# Fitting a minibinder to an SRPBCC family protein

The surface this binder covers is largely nonpolar: a helix rich in glycine, alanine and valine, the strands and loops beside it, and a stretch near the N-terminus. It belongs to an SRPBCC family protein from Halobacteriales. The binder is a 66-residue minibinder with three helices.

Target sequence: MASLPRIERTPDGRRLVVDRVVGADADTVWRTLTDTEQWPEWGPSVTAVRSRHRYVEPGARGEVQVAGGPWIPFEVETCGNYRWTWRVAEIPATGHAVTPLGEDRSRVAFEIPLLAGGYAVVCHRALDRIASIAENDELSTE

Starting binder sequence: QRLSPEERRAFRRFRDFFLDRIEEFERRFEGDDDEDLRLVRRFVREFARRLEEGDPEFVRFAMALV

This is the structural model for those sequences.
Amino acid sequence: MASLPRIERTPDGRRLVVDRVVGADADTVWRTLTDTEQWPEWGPSVTAVRSRHRYVEPGARGEVQVAGGPWIPFEVETCGNYRWTWRVAEIPATGHAVTPLGEDRSRVAFEIPLLAGGYAVVCHRALDRIASIAENDELSTE
Amino acid sequence: QRLSPEERRAFRRFRDFFLDRIEEFERRFEGDDDEDLRLVRRFVREFARRLEEGDPEFVRFAMALV
Repeated sequence: MASLPRIERTPDGRRLVVDRVVGADADTVWRTLTDTEQWPEWGPSVTAVRSRHRYVEPGARGEVQVAGGPWIPFEVETCGNYRWTWRVAEIPATGHAVTPLGEDRSRVAFEIPLLAGGYAVVCHRALDRIASIAENDELSTE
Repeated sequence: QRLSPEERRAFRRFRDFFLDRIEEFERRFEGDDDEDLRLVRRFVREFARRLEEGDPEFVRFAMALV
């Protein structure tokens, strides 16, 4: 179940943080977060992605299609140690983090810039979708 | 830069979607006196105000959040 938003310090300053526990290990959840092919499945407004690399990495650039319409440029700033951040339309955007909680459990969090605080209202749905994808992926992996 | 006609149509759908979600959020936590939640609600309202203003740079940023 996704948590109530709260303000916490992150490596990039204070952010609104929304998180939940996922019944999948951290690597599985991390794969879901970094796999650009999965972004349309869990991102609330993303309908398509153009990227040279399937999985995010530092400095990766691309575009996201929003609501079936315009393509908006992005650049991944940091990516590693179960956390990645990016800039969208040249503005620092969401941070994404995973914390291992055990072999079959982890915590996934969105770190939302205070400027974009309204995004918090859709994070519980996005986190639930991430959890569903990751939990199904772990069950399907053989 | 000004929003294109395509961007304006997408923005209107996005704005309406988010304003509905903000209304649900406000209803769900009506009467909650938590200090952190009060601060969060203030940021949520500011986000809504910025969407209504429609500055192109902010709109493009907000629409692409994942």

All structures and binding outcomes here come from computer prediction and are not measurements. Each mutant is made from, and compared with, the baseline, meaning the best design so far. Mutations are always in the binder.

## F18→L + L65→F

What happens when an aromatic ring is removed from helix 1 and another is added to helix 3?

Prediction: The mutant ranks worse. In the baseline, binder F18 rests against target Y119, V121 and V122, while binder L65 touches target A93 and Y119 and hydrogen-bonds to Y119 through its backbone. The mutant cannot be placed reliably, so neither mutation can be singled out.

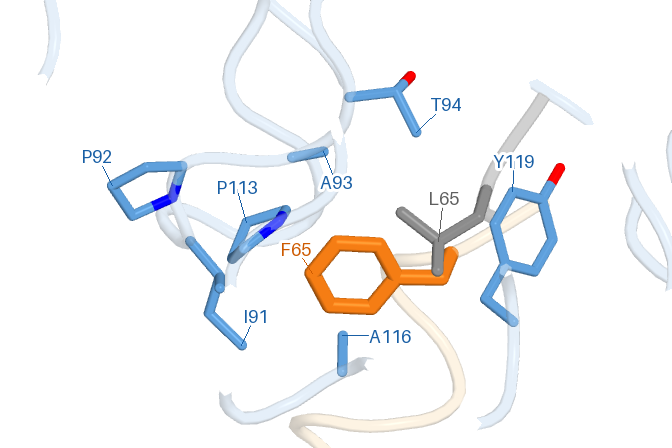
L65→F near target I91, A93, A116 and Y119, with the old side chain gray, the new one orange and target residues blue. The close-ups each come from a single predicted structure, whose polar contacts are dashed; some don't hold up in repeat predictions, and the text doesn't count them.

## F18→W + V66→I

Is there room for larger side chains at position 18 and the binder's C-terminus?

Prediction: This pair is predicted to be deleterious. Binder V66 normally nestles against target W42, V46 and W86, its backbone bonding to target T94, H96 and Y119. Extra bulk may crowd this site or the target helix under binder F18, but no dependable pose shows which.

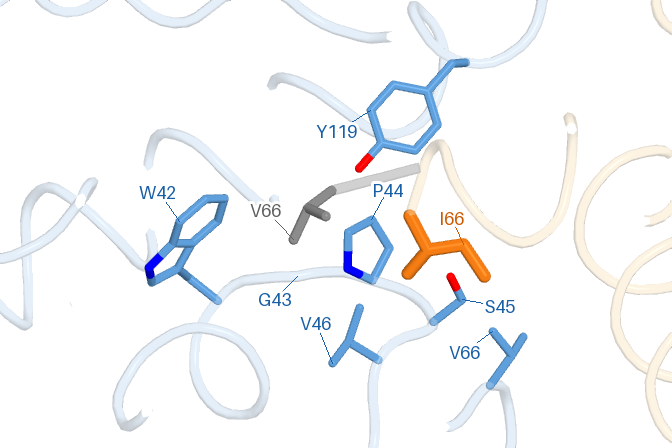
V66→I, overlaid on the baseline pose, near target W42, S45, V46 and Y119.

## I22→M + F47→Y

How do a flexible methionine and an added hydroxyl fare along the target helix?

Prediction: Predicted binding is weaker. In the baseline, binder I22 meets target V121, and binder F47 covers target A116 and G118. A hydroxyl can be costly to bury without a partner, though the mutant's uncertain placement leaves that a conjecture.

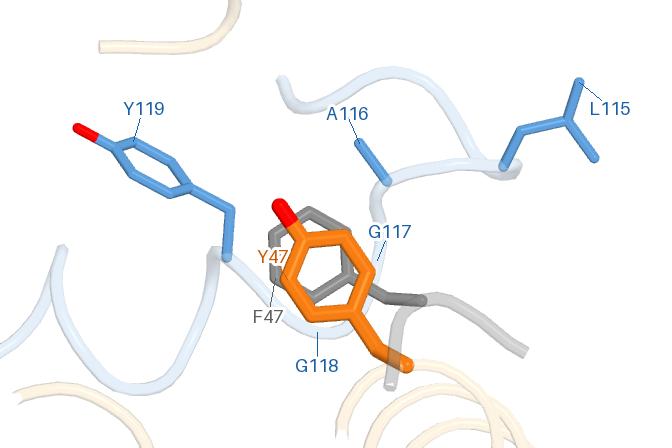
F47→Y beside target A116, G117 and G118.

## V40→W + R60→I

Does more hydrophobic surface on helices 2 and 3 help?

Prediction: The combination is computed to be unfavorable. Binder V40 starts against target P5 and L16, and binder R60 against target I72. Tryptophan may be too big for the valine's space, but the modelled complex is too uncertain to confirm a clash.

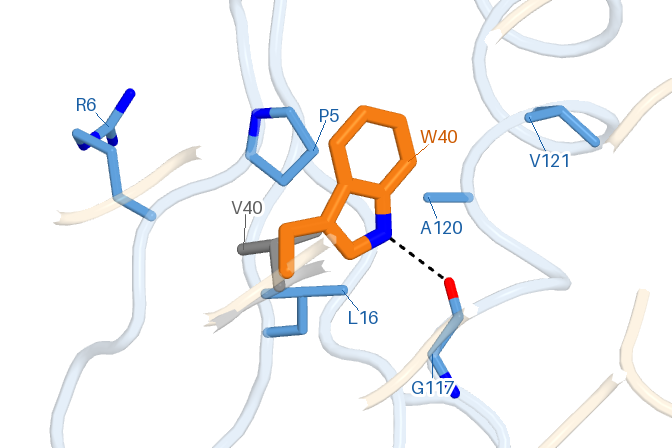
V40→W among target P5, L16, G117 and V121.

## E6→R + D16→R + F18→A + R60→L

What if two acidic residues become arginines while positions 18 and 60 become aliphatic?

Prediction: This mutant is predicted to bind more weakly. In the baseline, binder E6 touches target G69 and P70, and binder D16 has no lasting partner. Alanine removes the ring that covers the target helix, a plausible cost, but four mutations and an unresolved pose leave the cause open.

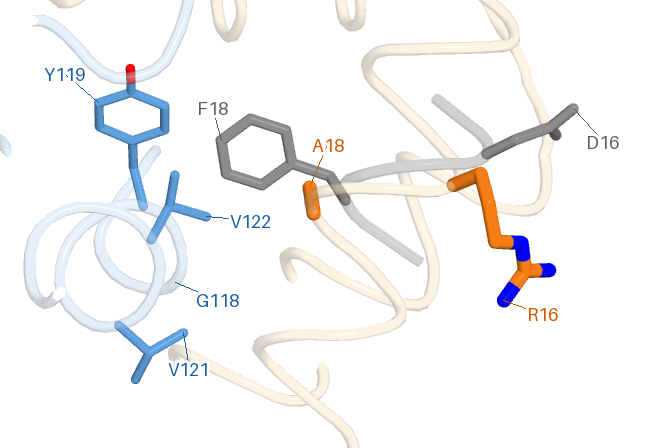
F18→A and D16→R, with target G118, Y119, V121 and V122.

## E7→L + V40→L

Does leucine suit two positions that each touch a target proline?

Prediction: The mutant ranks far worse. Binder E7 originally lies against target P70, and binder V40 against target P5 and L16. No clear binding mode emerges. Both mutants that enlarge V40 lose ground, which hints at limited room, although each carries a second mutation.

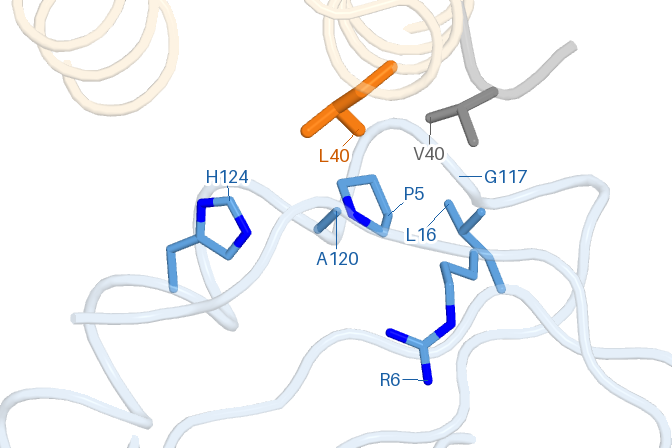
V40→L near target P5, L16, A120 and H124.

## I22→V

How much does a single carbon at position 22 matter?

Prediction: Removing it is predicted to be deleterious. Valine keeps the branching of binder I22 but may not reach target V121 as well. The mutant has no trustworthy pose against which to check this.

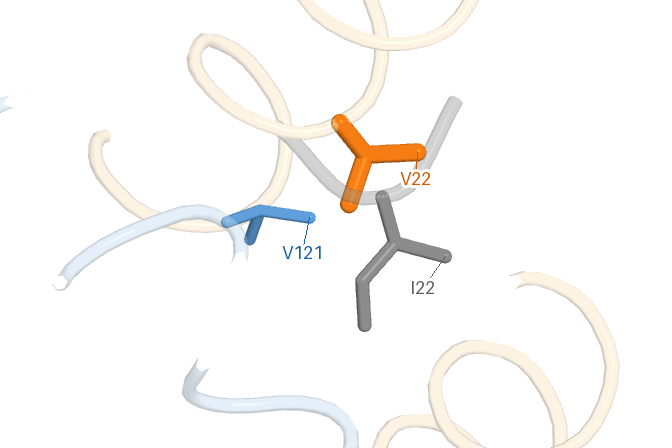
I22→V beside target V121.

## F18→Y + I22→Q + R50→K + F61→V

What follows from two more polar residues in helix 1, a swap of basic residues and a smaller side chain in helix 3?

Prediction: Together they are predicted to be beneficial, and all four enter the baseline. Binder Y18 keeps a ring on target V121 and V122 and adds a hydrogen bond to the backbone of target G118. Glycine leaves its backbone accessible, which may suit tyrosine's hydroxyl. Binder Q22 only grazes target V121, K50 loses a faint contact with target L115, and V61 gives up target I91, A93 and A116.

The binder also shifts. Its A10 reaches target A67, its R13 bonds to the backbone of target G68, and its F14 moves from target S45 to Y119. Meanwhile binder R21 leaves target V122, and binder F43 leaves target I7. The tyrosine's hydrogen bond is an attractive explanation, but no mutant isolates it.

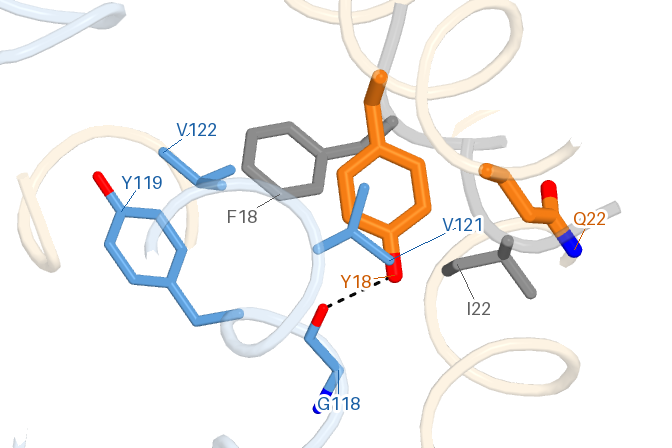
F18→Y and I22→Q, with target G118, Y119, V121 and V122.

## V66→N

Can the binder end in a polar residue of similar size?

Prediction: Predicted binding is far weaker. In the new baseline, binder V66 sits among target V46, W86 and V88, with a backbone hydrogen bond to target Y119. The mutant finds no convincing position, probably because an amide is poorly matched to these hydrophobic neighbors.

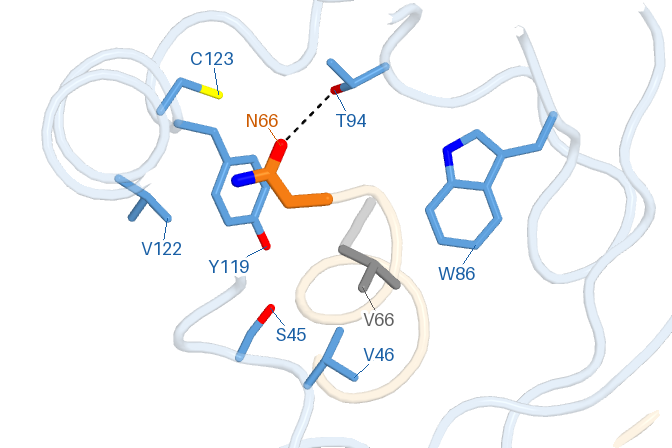
V66→N near target S45, V46, W86 and Y119.

## Y18→W

Can tryptophan stand in for the new tyrosine?

Prediction: The swap is computed to be strongly unfavorable. It removes the hydroxyl available to the target G118 backbone and puts a wider ring by target V121 and V122. With the pose undetermined, either lost bonding or poor fit could be responsible.

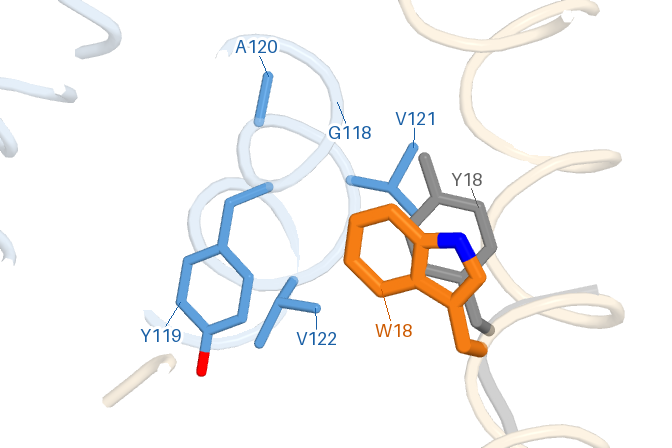
Y18→W, overlaid on the baseline pose, beside target G118, V121 and V122.

## R21→D

What does reversing the charge at position 21 do?

Prediction: The mutant is predicted to bind more tightly and becomes the baseline. Binder R21 sits close to target R125, positive against positive, whereas D21 lies against that arginine and forms a salt bridge. Further bridges appear from binder E24 to target R125 and from binder R28 to target D128. Turning repulsion into attraction is the likely reason for the gain.

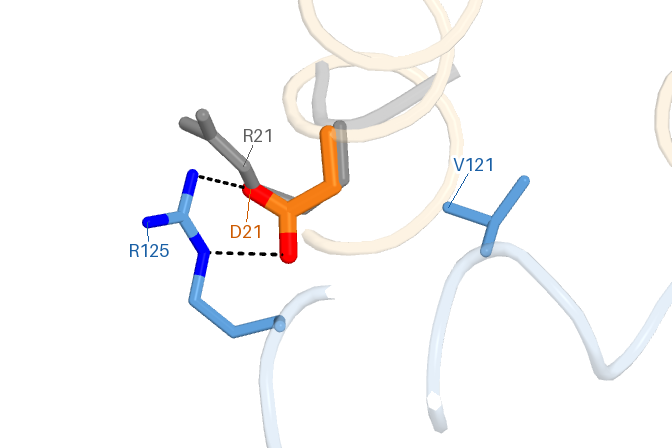
R21→D with target V121 and R125.

## D16→R + V66→N

How does the terminal asparagine fare alongside an arginine at position 16?

Prediction: This pair ranks far worse. Position 16 makes no persistent target contact in either form. Binder N66 keeps the backbone bond to target Y119 but trades the valine's contacts with target V46 and W86 for a hydrogen bond to target S45. Binder A62 gains a backbone bond to target Y119, while binder F14 loses target Y119 and V122. Given its earlier result alone, V66→N is the likelier cause: new hydrogen bonds apparently do not repay lost hydrophobic contact.

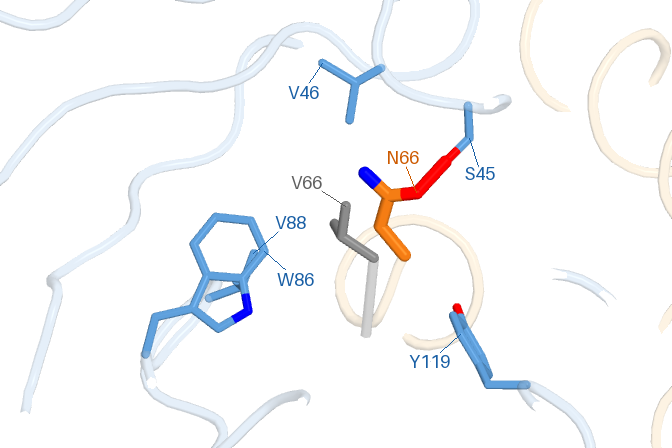
V66→N among target S45, V46, W86, V88 and Y119.

## D21→V + F25→Y + L37→N + E57→R

What comes of replacing two acidic residues and making two hydrophobic ones more polar?

Prediction: The set is predicted to be highly deleterious. Binder V21 touches target V121 and R125 but cannot form the salt bridge. Binder Y25 exchanges target A120 for P5, while N37 leaves that proline and only brushes target L4. Binder D36 loses target I7, and position 57 stays out of contact. The missing bridge probably contributes, though its share is unknown.

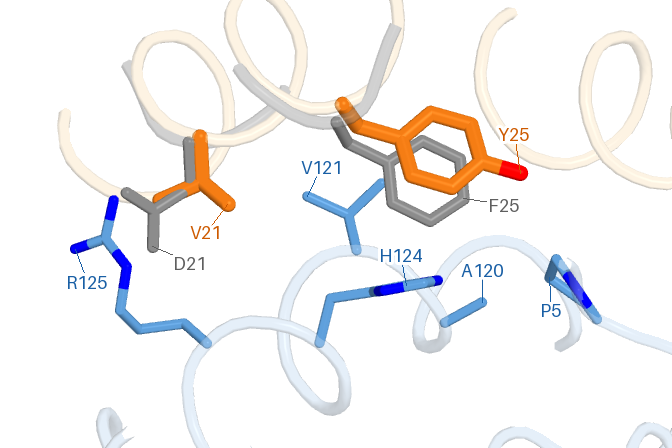
F25→Y and D21→V, with target P5, V121, H124 and R125.

## Y18→H + D21→F + F43→M + L65→K

How does the binder respond to interface mutations in all three helices?

Prediction: Predicted binding is much weaker, and no reliable arrangement emerges. The mutant replaces the tyrosine bonded to target G118 and the aspartate paired with target R125. It also alters the contact with target G117 and puts a charge where leucine meets target A116. Any of these could matter.

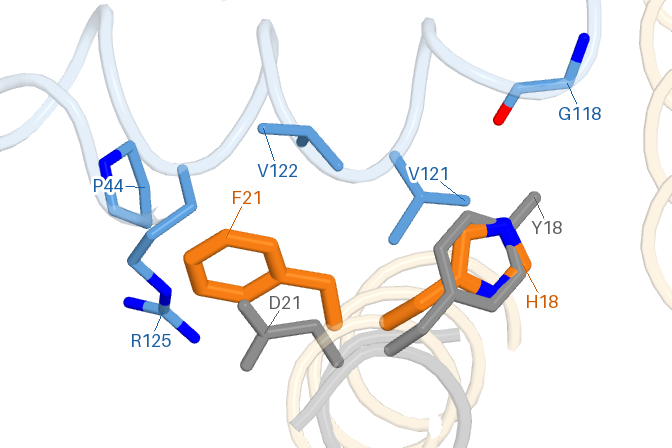
Y18→H and D21→F, overlaid on the baseline pose, near target G118, V121, V122 and R125.

## F47→N

Can a small amide take the place of the ring at position 47?

Prediction: It is computed to be very unfavorable. Binder F47 lies over target G118, where the absence of a side chain lets a broad ring come close. Asparagine probably cannot provide that nonpolar cover, although its own contacts are unresolved.

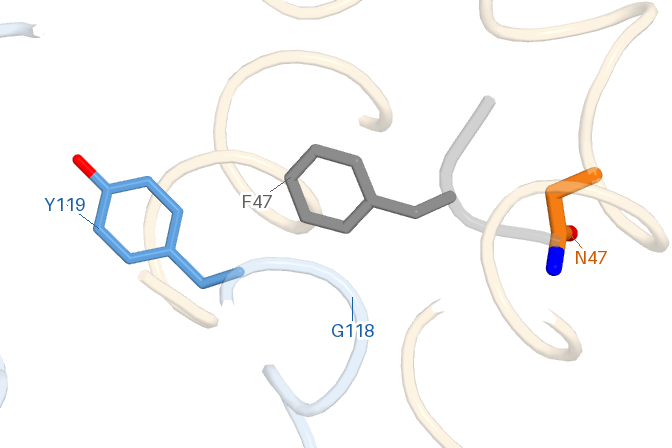
F47→N, overlaid on the baseline pose, beside target G118 and Y119.

## E24→L + L65→F

What happens when position 24 loses its charge and position 65 gains a ring?

Prediction: The pair is predicted to be neutral, so the baseline stays. Binder L24 gives up the salt bridge and only skims target R125. Binder F65 keeps target A116 and adds I91 and Y119, while binder F29 loses target S3. The effects may cancel, or both may be small.

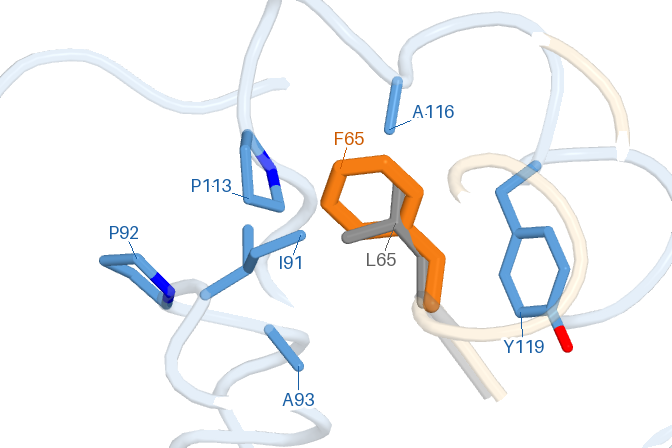
L65→F near target I91, A116 and Y119.

## L65→M

Does methionine alone at position 65 make a difference?

Prediction: The mutant ranks about the same and is not carried forward. Binder M65 reaches target Y119 as well as A116, and binder F29 again loses target S3. Position 65 seems to accept several hydrophobic shapes in this baseline.

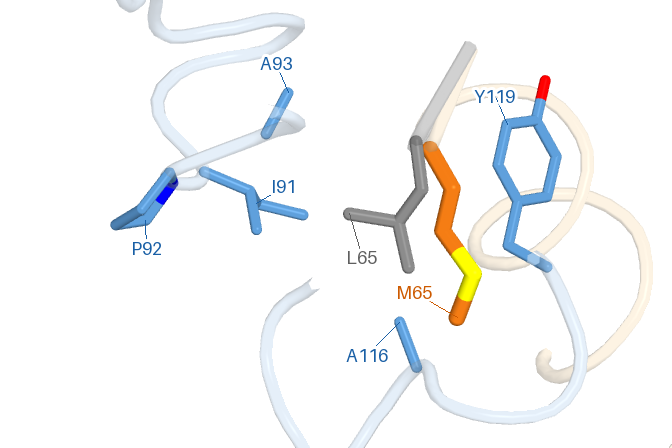
L65→M near target A93, A116 and Y119.

## E24→Y + F29→Q

What if helix 1 gains a ring at position 24 and loses one at 29?

Prediction: This mutant is predicted to bind far more weakly. Binder Y24 meets target H124 instead of bridging to R125. Binder F29 spans target S3, L4, P5 and H124, whereas Q29 scarcely reaches P5, and binder D32 also loses target L4. Since losing the E24 bridge is tolerated in E24→L + L65→F, suspicion falls mainly on F29→Q, which is not tested alone.

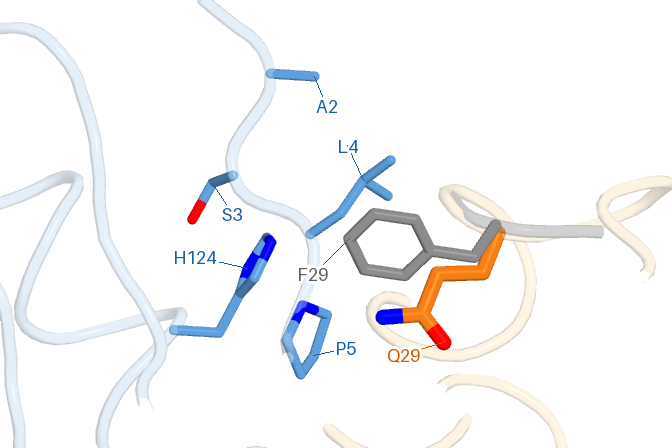
F29→Q with target S3, L4, P5 and H124.

## F17→Q + F43→M

What results when two interface phenylalanines give way to flexible side chains?

Prediction: Predicted binding is stronger, and both mutations join the baseline. Binder Q17 gives up the ring's contacts with target P44 and V122, while M43 keeps the contact with target G117. Binder Q22 settles against target V121, but binder F14 loses target V122 and binder F29 loses target S3. These contacts do not readily explain the gain, and neither mutation can claim it alone.

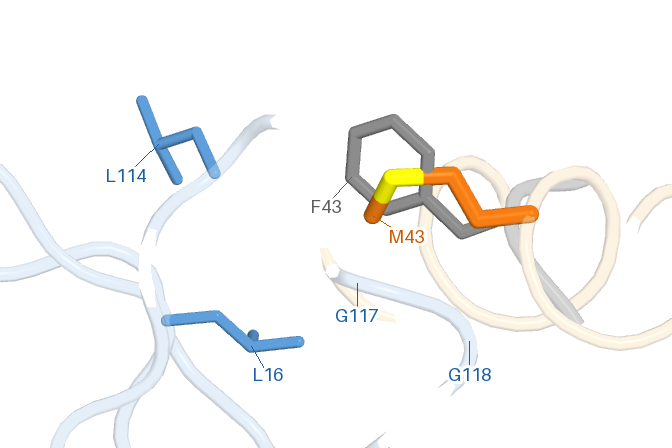
F43→M among target L16, L114, G117 and G118.

## F17→Q + F18→Y + R21→D + I22→Q + F43→M + R50→K + F61→V

The last baseline, carrying these seven mutations, is the best design overall. It ranks far better than the starting binder, and its interface is predicted with confidence.

Final binder sequence: QRLSPEERRAFRRFRDQYLDDQEEFERRFEGDDDEDLRLVRRMVREFARKLEEGDPEFVRVAMALV

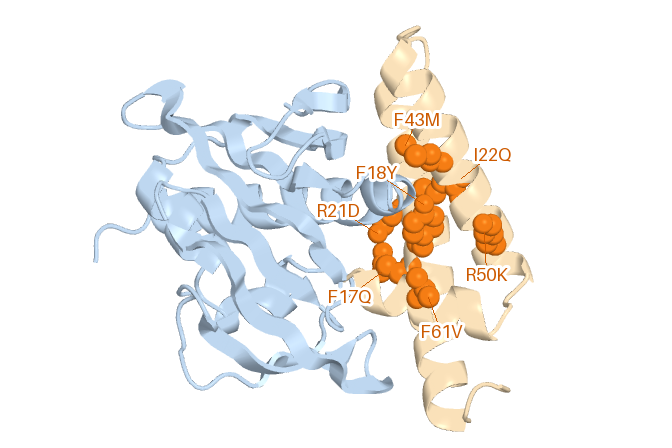
The whole final complex, with the target pale blue, the binder pale orange and side chains that differ from the start as orange spheres.

## What does this target want from a binder?

The predictions favor aromatic cover for the target helix around G118, V121 and V122. Binder Y18 supplies both a ring and a hydrogen bond to the target backbone, with binder F25 and F47 covering the same helix. Tryptophan at 18 and asparagine at 47 are each strongly disfavored.

On either side, they favor hydrophobic anchors. Binder V66 ends up against target V64, W86 and V88, and asparagine is a poor substitute. With less certainty, they favor keeping binder F29 against target L4, P5 and H124, and a compact valine at binder position 40 by target L16.

Opposite target R125, they favor aspartate over arginine at binder position 21. The bridge from binder E24 looks more dispensable, and position 65 accommodates leucine, methionine or, in one pairing, phenylalanine. More hydrophobic bulk is not favored everywhere: the best design does without the original rings at 17, 43 and 61.